The target is a bacterial protein containing a DUF3368 domain. The site is a largely helical surface that combines basic, acidic and hydrophobic side chains, and the binder is an 80-residue minibinder.

Target sequence: MRVICNTSPLILLAKIRRLDLLDQLYYKVSIPSSVLKEVEAKPGKETELIQSLLQRQKFQLRQATKRTLEELPPGLGAGEREAIALALETRANLVALDDQQGRHIARERGLSVTGTIGILIEARQKGMIPSVRCELDRLIEVGMWVHEVFYHRILQEFGE

Starting binder sequence: DELYRRLEKNFAGASPEARKDFKRMYRSLKKELKKAGLSEEEIDRKLEEFGEVSADGASIFKDPKARIEMYRSMFDHLAQ

Computed backbone of the complex, before any changes:
């Protein structure tokens, strides 16, 4: 499975120290150039972790063509726009986006969409993490908003 | 219904069953909220919340049973 990863999933997984899940779940991970720029605009521990990830062969920095970027509707952040453009150009299997508008546009274009929570759920289903509750609680602690009903439904699904 | 059409777009990649179930639950919820005497603004806010969370659930929970449980949980939360 090939995935193109936007800024939010990278930062959140870095903050909860679970960037390893990207390596475990996916054959190839593409990071758009604009996403890396967004990450580097806010220097911190997460920035260093994400930069070191790019030293691994499975993780590749990529840039979408100007043509594909211009074909997408307005209202997308730079990272989201390039992630969707790259997915369209490369026939990527999956794009990881957390924002509703970006997810909507990707789905309209026929792309498969996941996000930070979807990555955790897949990891739990494959036995790569022992508890989805622990990871969700860490996400909330580092500032991700998770709808309360969605949180409880996820835990119920896994008997947690 | 302009709100429904906007929210329905989030289900473009979902199965026909997932979209059909969402439509049924949306209509039922709207009816319940009107019956409860909520303002049009509050009804729209709750319906928008229902649609957004349900679309995320449909994207993540591929099993039809888990997806229906997600819709039902949101319906119950918003109707009460």
């Amino acid at each position: 499975m090939r995935v193109i990863c936007n800024t939010s999933p990278l930062i959140l997984l870095a903050k909860i120290r679970r960037l390893d899940l990207l390596d475990q779940l996916y054959y190839k991970v593409s990071i758009p150039s604009s996403v890396l720029k967004e990450v580097e605009a806010k220097p911190g521990k997460e920035t260093e972790l994400i930069q070191s990830l790019l030293q691994r062969q499975k993780f590749q920095l990529r840039q979408a063509t100007k043509r594909t970027l211009e074909e997408l509707p307005p209202g997308l952040g730079a990272g989201e726009r390039e992630a969707i453009a790259l997915a369209l150009e490369t026939r990527a299997n999956l794009v990881a986006l957390d924002d509703q508008q970006g997810r909507h546009i990707a789905r309209e274009r026929g792309l498969s969409v996941t996000g930070t929570i979807g990555i955790l759920i897949e990891a739990r289903q494959k036995g790569m993490i022992p508890s989805v509750r622990c990871e969700l609680d860490r996400l909330i602690e580092v500032g991700m908003w998770v709808h309360e009903v969605f949180y409880h439904r996820i835990l119920q699904e896994f008997g947690e | 219904d302009e709100l429904y059409r906007r929210l329905e777009k989030n289900f473009a990649g979902a199965s026909p069953e997932a979209r059909k179930d969402f439509k049924r639950m949306y209509r039922s919820l709207k009816k319940e909220l009107k019956k409860a005497g909520l303002s049009e603004e509050e009804i729209d806010r709750k319906l928008e919340e229902f649609g957004e969370v349900s679309a995320d659930g449909a994207s993540i929970f591929k099993d039809p049973k888990a997806r229906i449980e997600m819709y039902r949980s949101m319906f119950d939360h918003l109707a009460q």

One part of the site holds the target's Q100, R103, H104 and R107, and another runs from H147 through F150 to E157, with V113 and I121 also taking part. All structures and outcomes here are computed, and none has been measured. Substitutions are always in the binder, and each mutant is made from and compared with the current lead, the best design so far.

Q: The binder's S59, in helix 3, hydrogen-bonds to the backbone of the target's V113. What does S to E at position 59 do?

A: The model finds this mutant more likely to bind, and it becomes the current lead. E59 forms salt bridges with the target's R103 and R107 and rests against V113. A long acidic side chain probably suits this positively charged patch.

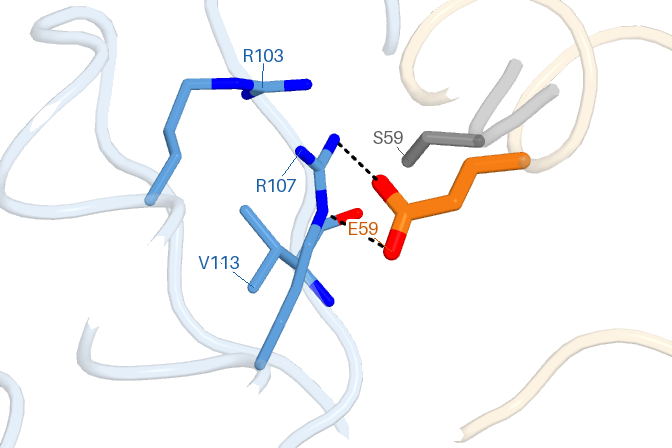
S to E at position 59 beside the target's R103, R107 and V113, with the old side chain gray, the new one orange and target residues blue. Throughout, dashed lines are the polar contacts of just the one model drawn; the text follows the consensus of the predictions, so the two can differ.

Q: Next door, I60 lies against the target's G118, I121 and F150. How does I to V at position 60 fare?

A: Predicted binding becomes more likely, and V60 is carried forward. Valine keeps the I121 and F150 contacts but leaves G118. Being one carbon smaller, it may fit this hydrophobic spot more comfortably.

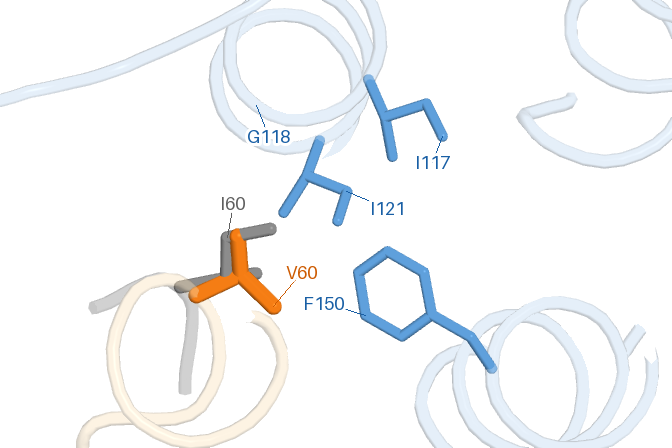
I to V at position 60, with the target's I117, G118, I121 and F150.

Q: In helix 4, E69 makes a salt bridge with the target's R153 and sits near the like-charged E157. What follows from E to D at position 69?

A: The mutant is about as likely to bind, by the model, so E69 stays. Aspartate keeps both the attraction and the repulsion, which may be why shortening matters little.

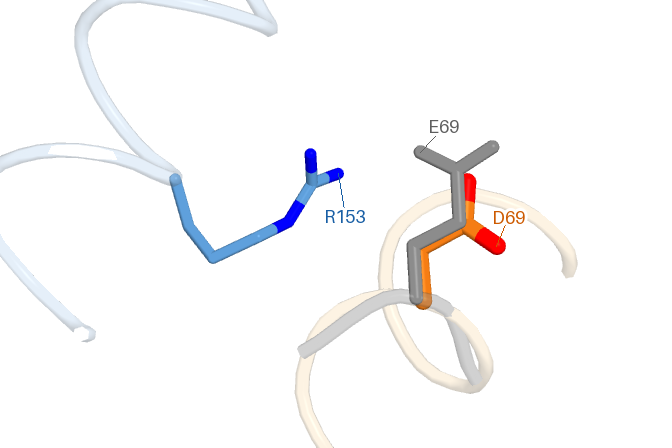
E to D at position 69, with the target's R153.

Q: F61, in the loop after helix 3, nestles against the target's R153, I154 and E157. What about F to Y at position 61?

A: By the model, it is far less likely to bind. Y61 hydrogen-bonds to the target's I154 backbone and still meets E157, but no longer packs against R153 or I154. The added hydroxyl may displace the ring from a snug position.

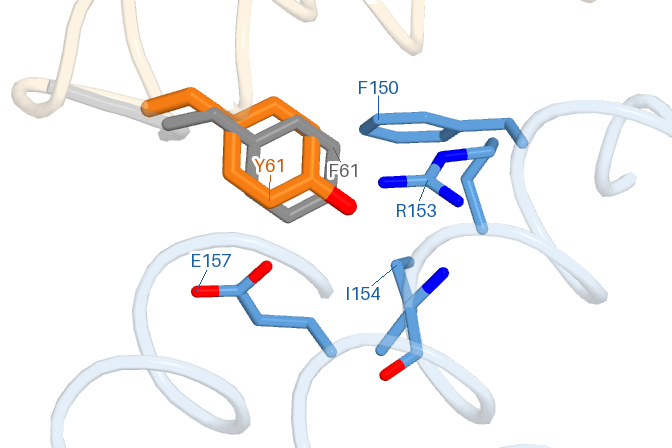
F to Y at position 61, with the target's F150, R153, I154 and E157.

Q: N10 hydrogen-bonds to the target's H104, D56 engages Q100, R103 and F150, V60 meets I121 and F150, and S73 meets R153. What happens with N to Q at position 10, D to V at position 56, V to R at position 60 and S to F at position 73?

A: Together they make binding far less likely in the model, which cannot place the binder reliably. Removing an acid near the target's R103 and putting a charge into a hydrophobic spot are both plausible causes, but neither is isolated.

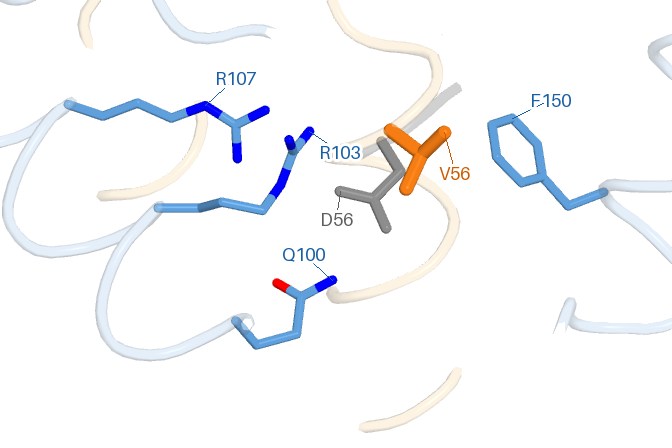
D to V at position 56, laid onto the earlier design's pose, with the target's Q100, R103, R107 and F150.

Q: M74, in helix 4, rests on the target's H147 and V149. What is the effect of M to H at position 74?

A: The predicted likelihood of binding drops sharply. H74 hydrogen-bonds to the target's H147 and still touches V149. A rigid polar ring is probably a poor replacement for flexible, hydrophobic methionine.

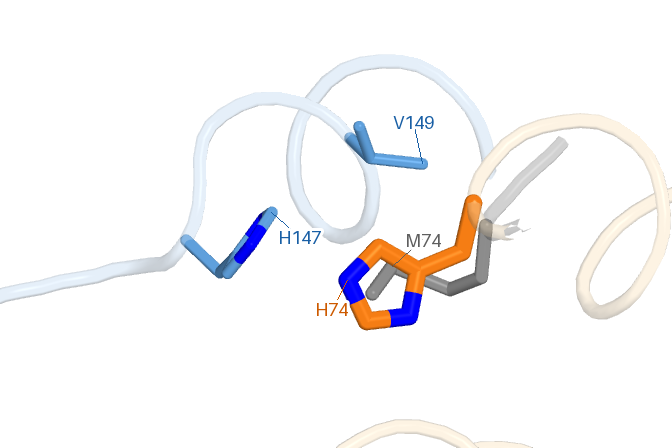
M to H at position 74, with the target's H147 and V149.

Q: E52, in helix 3, only grazes the target's Q100. What comes of E to N at position 52?

A: The model rates binding about equally likely, and the current lead stands. N52 sits more closely against the target's Q100, while the binder's E69 loses its salt bridge to R153. Neither the charge at 52 nor that bridge seems essential.

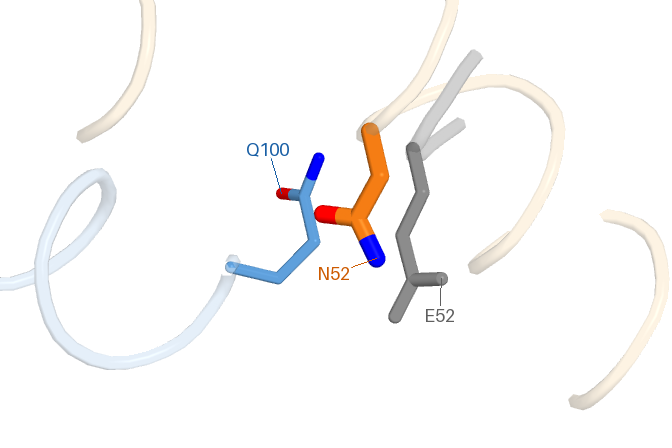
E to N at position 52, with the target's Q100.

Q: In the current lead, E52 grazes the target's Q100, D56 pairs with R103, E59 only brushes R103, R107 and V113, and F61 meets R153, I154 and E157. What about E to R at position 52, D to K at position 56, E to S at position 59 and F to K at position 61?

A: This mutant is far less likely to bind, by the model, and has no dependable pose. Trading acids for a more positive face probably repels the target's arginines, though the loss of the aromatic ring may also count.

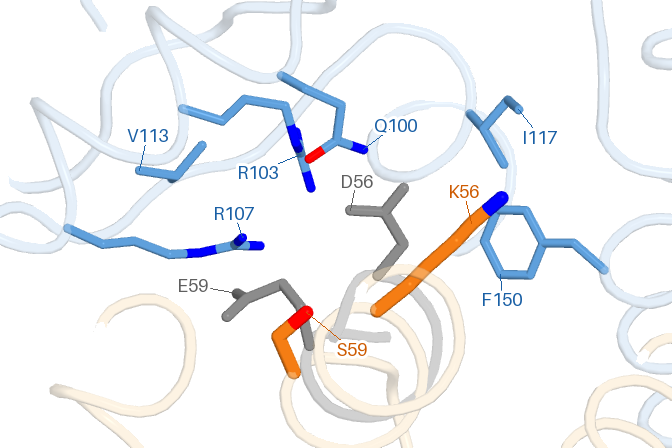
D to K at position 56 and E to S at position 59, laid onto the earlier design's pose, with target residues including R103, R107 and V113.

Q: Besides its salt bridge to the target's R103, D56 hydrogen-bonds to Q100 and leans on F150. How does I to a hydrophobic patch compare, with D to I at position 56?

A: Binding is predicted to be less likely. I56 retains only the contact with the target's F150, suggesting that hydrophobic packing cannot make up for the lost polar partners.

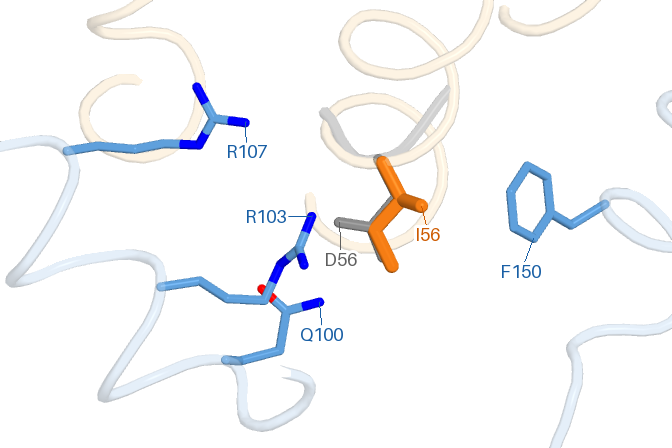
D to I at position 56, with the target's Q100, R103, R107 and F150.

Q: With the same contacts at stake, what does D to K at position 56 do alone?

A: The model judges the mutant far less likely to bind. The pose shifts, K56 finds no steady partner, and the binder's N10 loses its hydrogen bond to the target's H104. Repulsion from R103 would explain why lysine costs more than isoleucine.

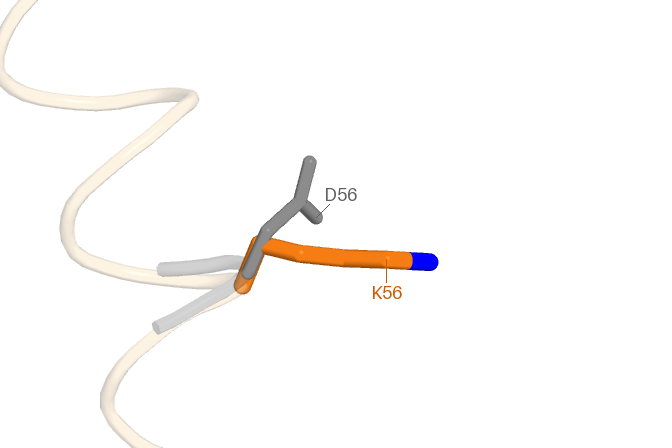
D to K at position 56, with the old binder laid onto the new pose and no target residue close enough to be drawn.

Q: G57, in helix 3, lightly touches the target's F150. What results from G to S at position 57?

A: Binding becomes much less likely in the prediction. S57 also just grazes the target's F150, and the binder's F61 loses contact with R153. There may be no room for a side chain, but the contacts do not explain so large a drop.

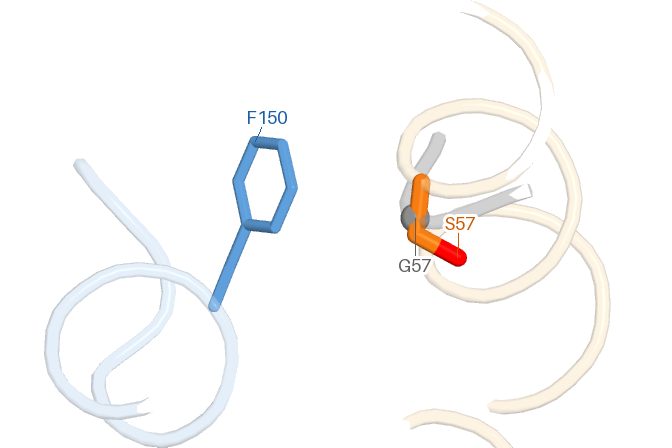
G to S at position 57, with the target's F150.

Q: V53, also in helix 3, sits against the target's H147. How does V to Y at position 53 turn out?

A: It is far less likely to bind, according to the model. Y53 reaches the target's W145 as well as H147, but the binder's E49 no longer packs against H147. The bulky ring may disturb the fit of its neighbours.

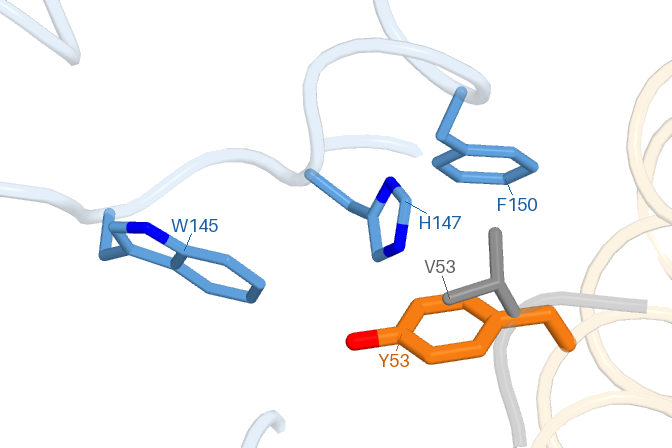
V to Y at position 53, with the target's W145, H147 and F150.

Q: A55, in helix 3, is barely within reach of the target's R107. What happens with A to G at position 55?

A: The model makes this mutant less likely to bind. G55 has no lasting target contact. Glycine tends to destabilize helices, which may matter more than the faint contact lost.

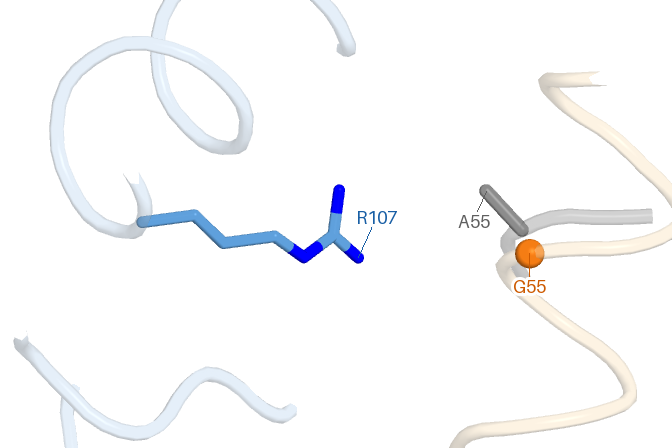
A to G at position 55, with the target's R107.

Q: Starting again from alanine and its faint contact with the target's R107, what about A to L at position 55?

A: Here too, predicted binding is less likely. L55 does pack against the target's R107, but its bulk may hinder that arginine. With both smaller and larger residues losing ground, alanine appears well sized.

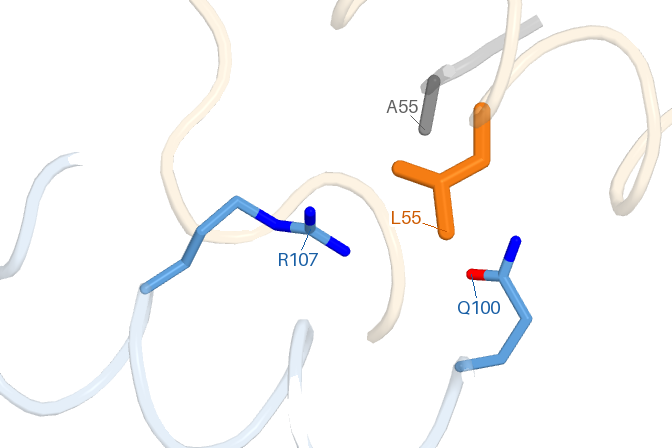
A to L at position 55, with the target's Q100 and R107.

Q: Returning to V53 and its contact with the target's H147, what does V to M at position 53 do?

A: The modelled likelihood of binding is essentially unchanged, and V53 stays. M53 touches the target's H147 and F150, while the binder's D56 gives up F150. Flexible methionine can probably adapt where tyrosine cannot.

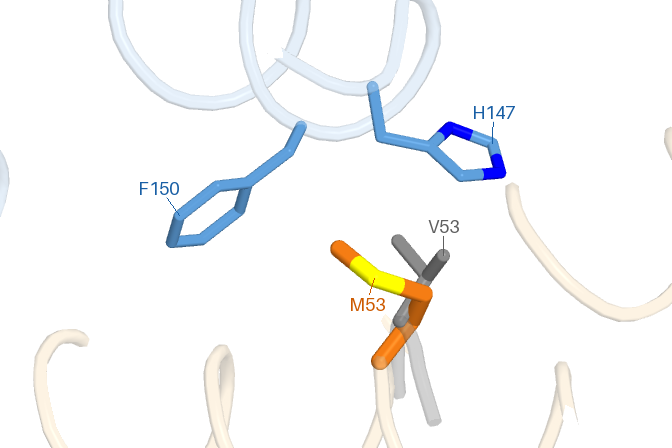
V to M at position 53, with the target's H147 and F150.

Q: S73, in helix 4, lies against the target's R153. How does S to L at position 73 fare?

A: The mutant is less likely to bind, by the model. L73 still meets the target's R153, which trades its salt bridge with the binder's E69 for a hydrogen bond to the binder's A66 backbone. Since that bridge was lost harmlessly before, crowding is perhaps the better explanation.

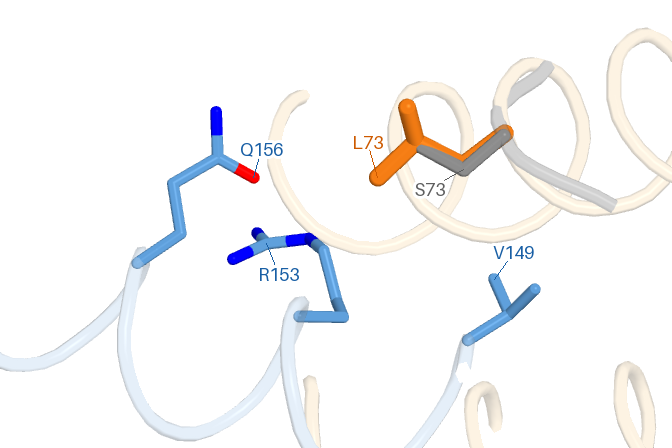
S to L at position 73, with the target's V149, R153 and Q156.

Q: E59 makes only light contact with the target's R103, R107 and V113 in the current lead. What follows from E to L at position 59?

A: The model finds binding far less likely and settles on no reliable pose. The negative charge probably matters even when close contacts look sparse, since electrostatic attraction acts over a distance.

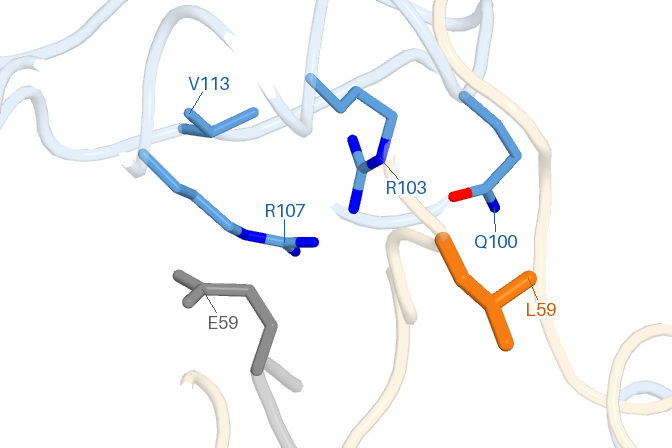
E to L at position 59, laid onto the earlier design's pose, with the target's Q100, R103, R107 and V113.

Q: N10, in helix 1, hydrogen-bonds to the target's H104, loop residues A12 and G13 have no steady partners, and D56 engages Q100, R103 and F150. What about N to D at position 10, A to Q at position 12, G to K at position 13 and D to E at position 56?

A: The combination is more likely to bind, by the model, and becomes the current lead. D10 keeps the bond to the target's H104 and adds a salt bridge to R107. Q12 skims R107, E108 and G110, and K13 rests on L111. E56 keeps R103 and F150 but drops the Q100 hydrogen bond. Another acid at the basic patch may help, though no substitution can be credited alone.

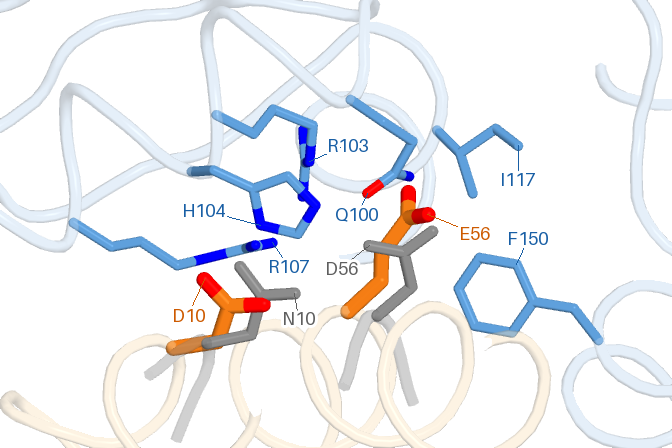
D to E at position 56 and N to D at position 10, with target residues including R103, H104, R107 and F150.

Q: E8 has no steady target contact, Q12 skims the target's R107, E108 and G110, K13 rests on L111, and E59 now bridges R103 and R107. What comes of E to A at position 8, Q to R at position 12, K to V at position 13 and E to S at position 59?

A: Predicted binding is far less likely. A8, R12 and V13 make no steady target contacts, S59 offers only a hydrogen bond to the target's R103, and the binder's D10 loses its bond to H104. Losing the acid at 59 is a likely contributor, given the earlier single substitutions there, but this mutant does not isolate it.

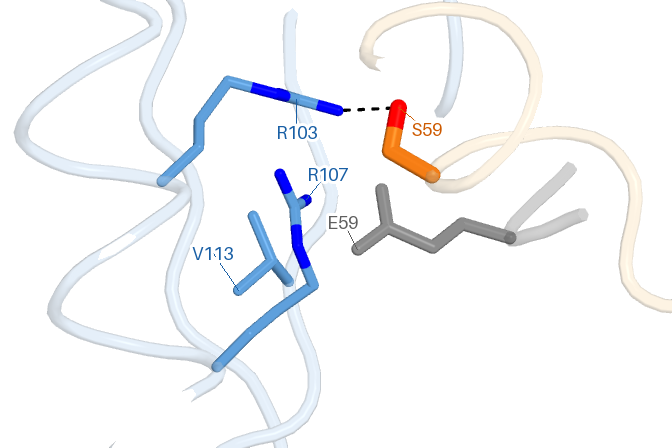
E to S at position 59, with the target's R103, R107 and V113.

The best design overall carries S to E at position 59, I to V at position 60 and the joint substitutions giving D10, Q12, K13 and E56. By the model, it is far more likely to bind than the starting binder, and its interface is confidently predicted.

Final binder sequence: DELYRRLEKDFQKASPEARKDFKRMYRSLKKELKKAGLSEEEIDRKLEEFGEVSAEGAEVFKDPKARIEMYRSMFDHLAQ

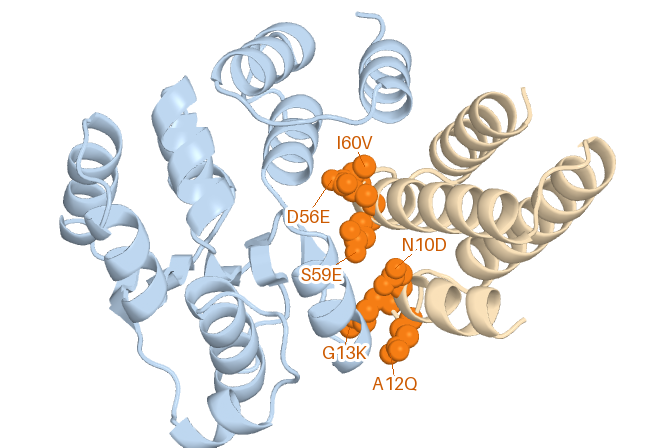
The whole final complex, with the target pale blue, the binder pale orange and side chains that differ from the start as orange spheres.

For this target, the predictions favor acidic side chains facing its R103 and R107. The evidence is clearest at binder positions 56 and 59, while D10 has support only as part of a group. They also favor closely fitted hydrophobic residues: on the binder, V60 against the target's I121 and F150, F61 against F150, I154 and E157, M74 against H147 and V149, and valine or methionine at 53 against H147.

Binder positions 52 and 69 tolerate the modest polar changes tried, whereas G57, A55 and S73 are best left as they are. The predictions argue against positive charge at 56, hydrophobic replacements for the acids at 56 and 59, a bulky ring at 53, and trading the packing at 61 or 74 for a hydrogen bond.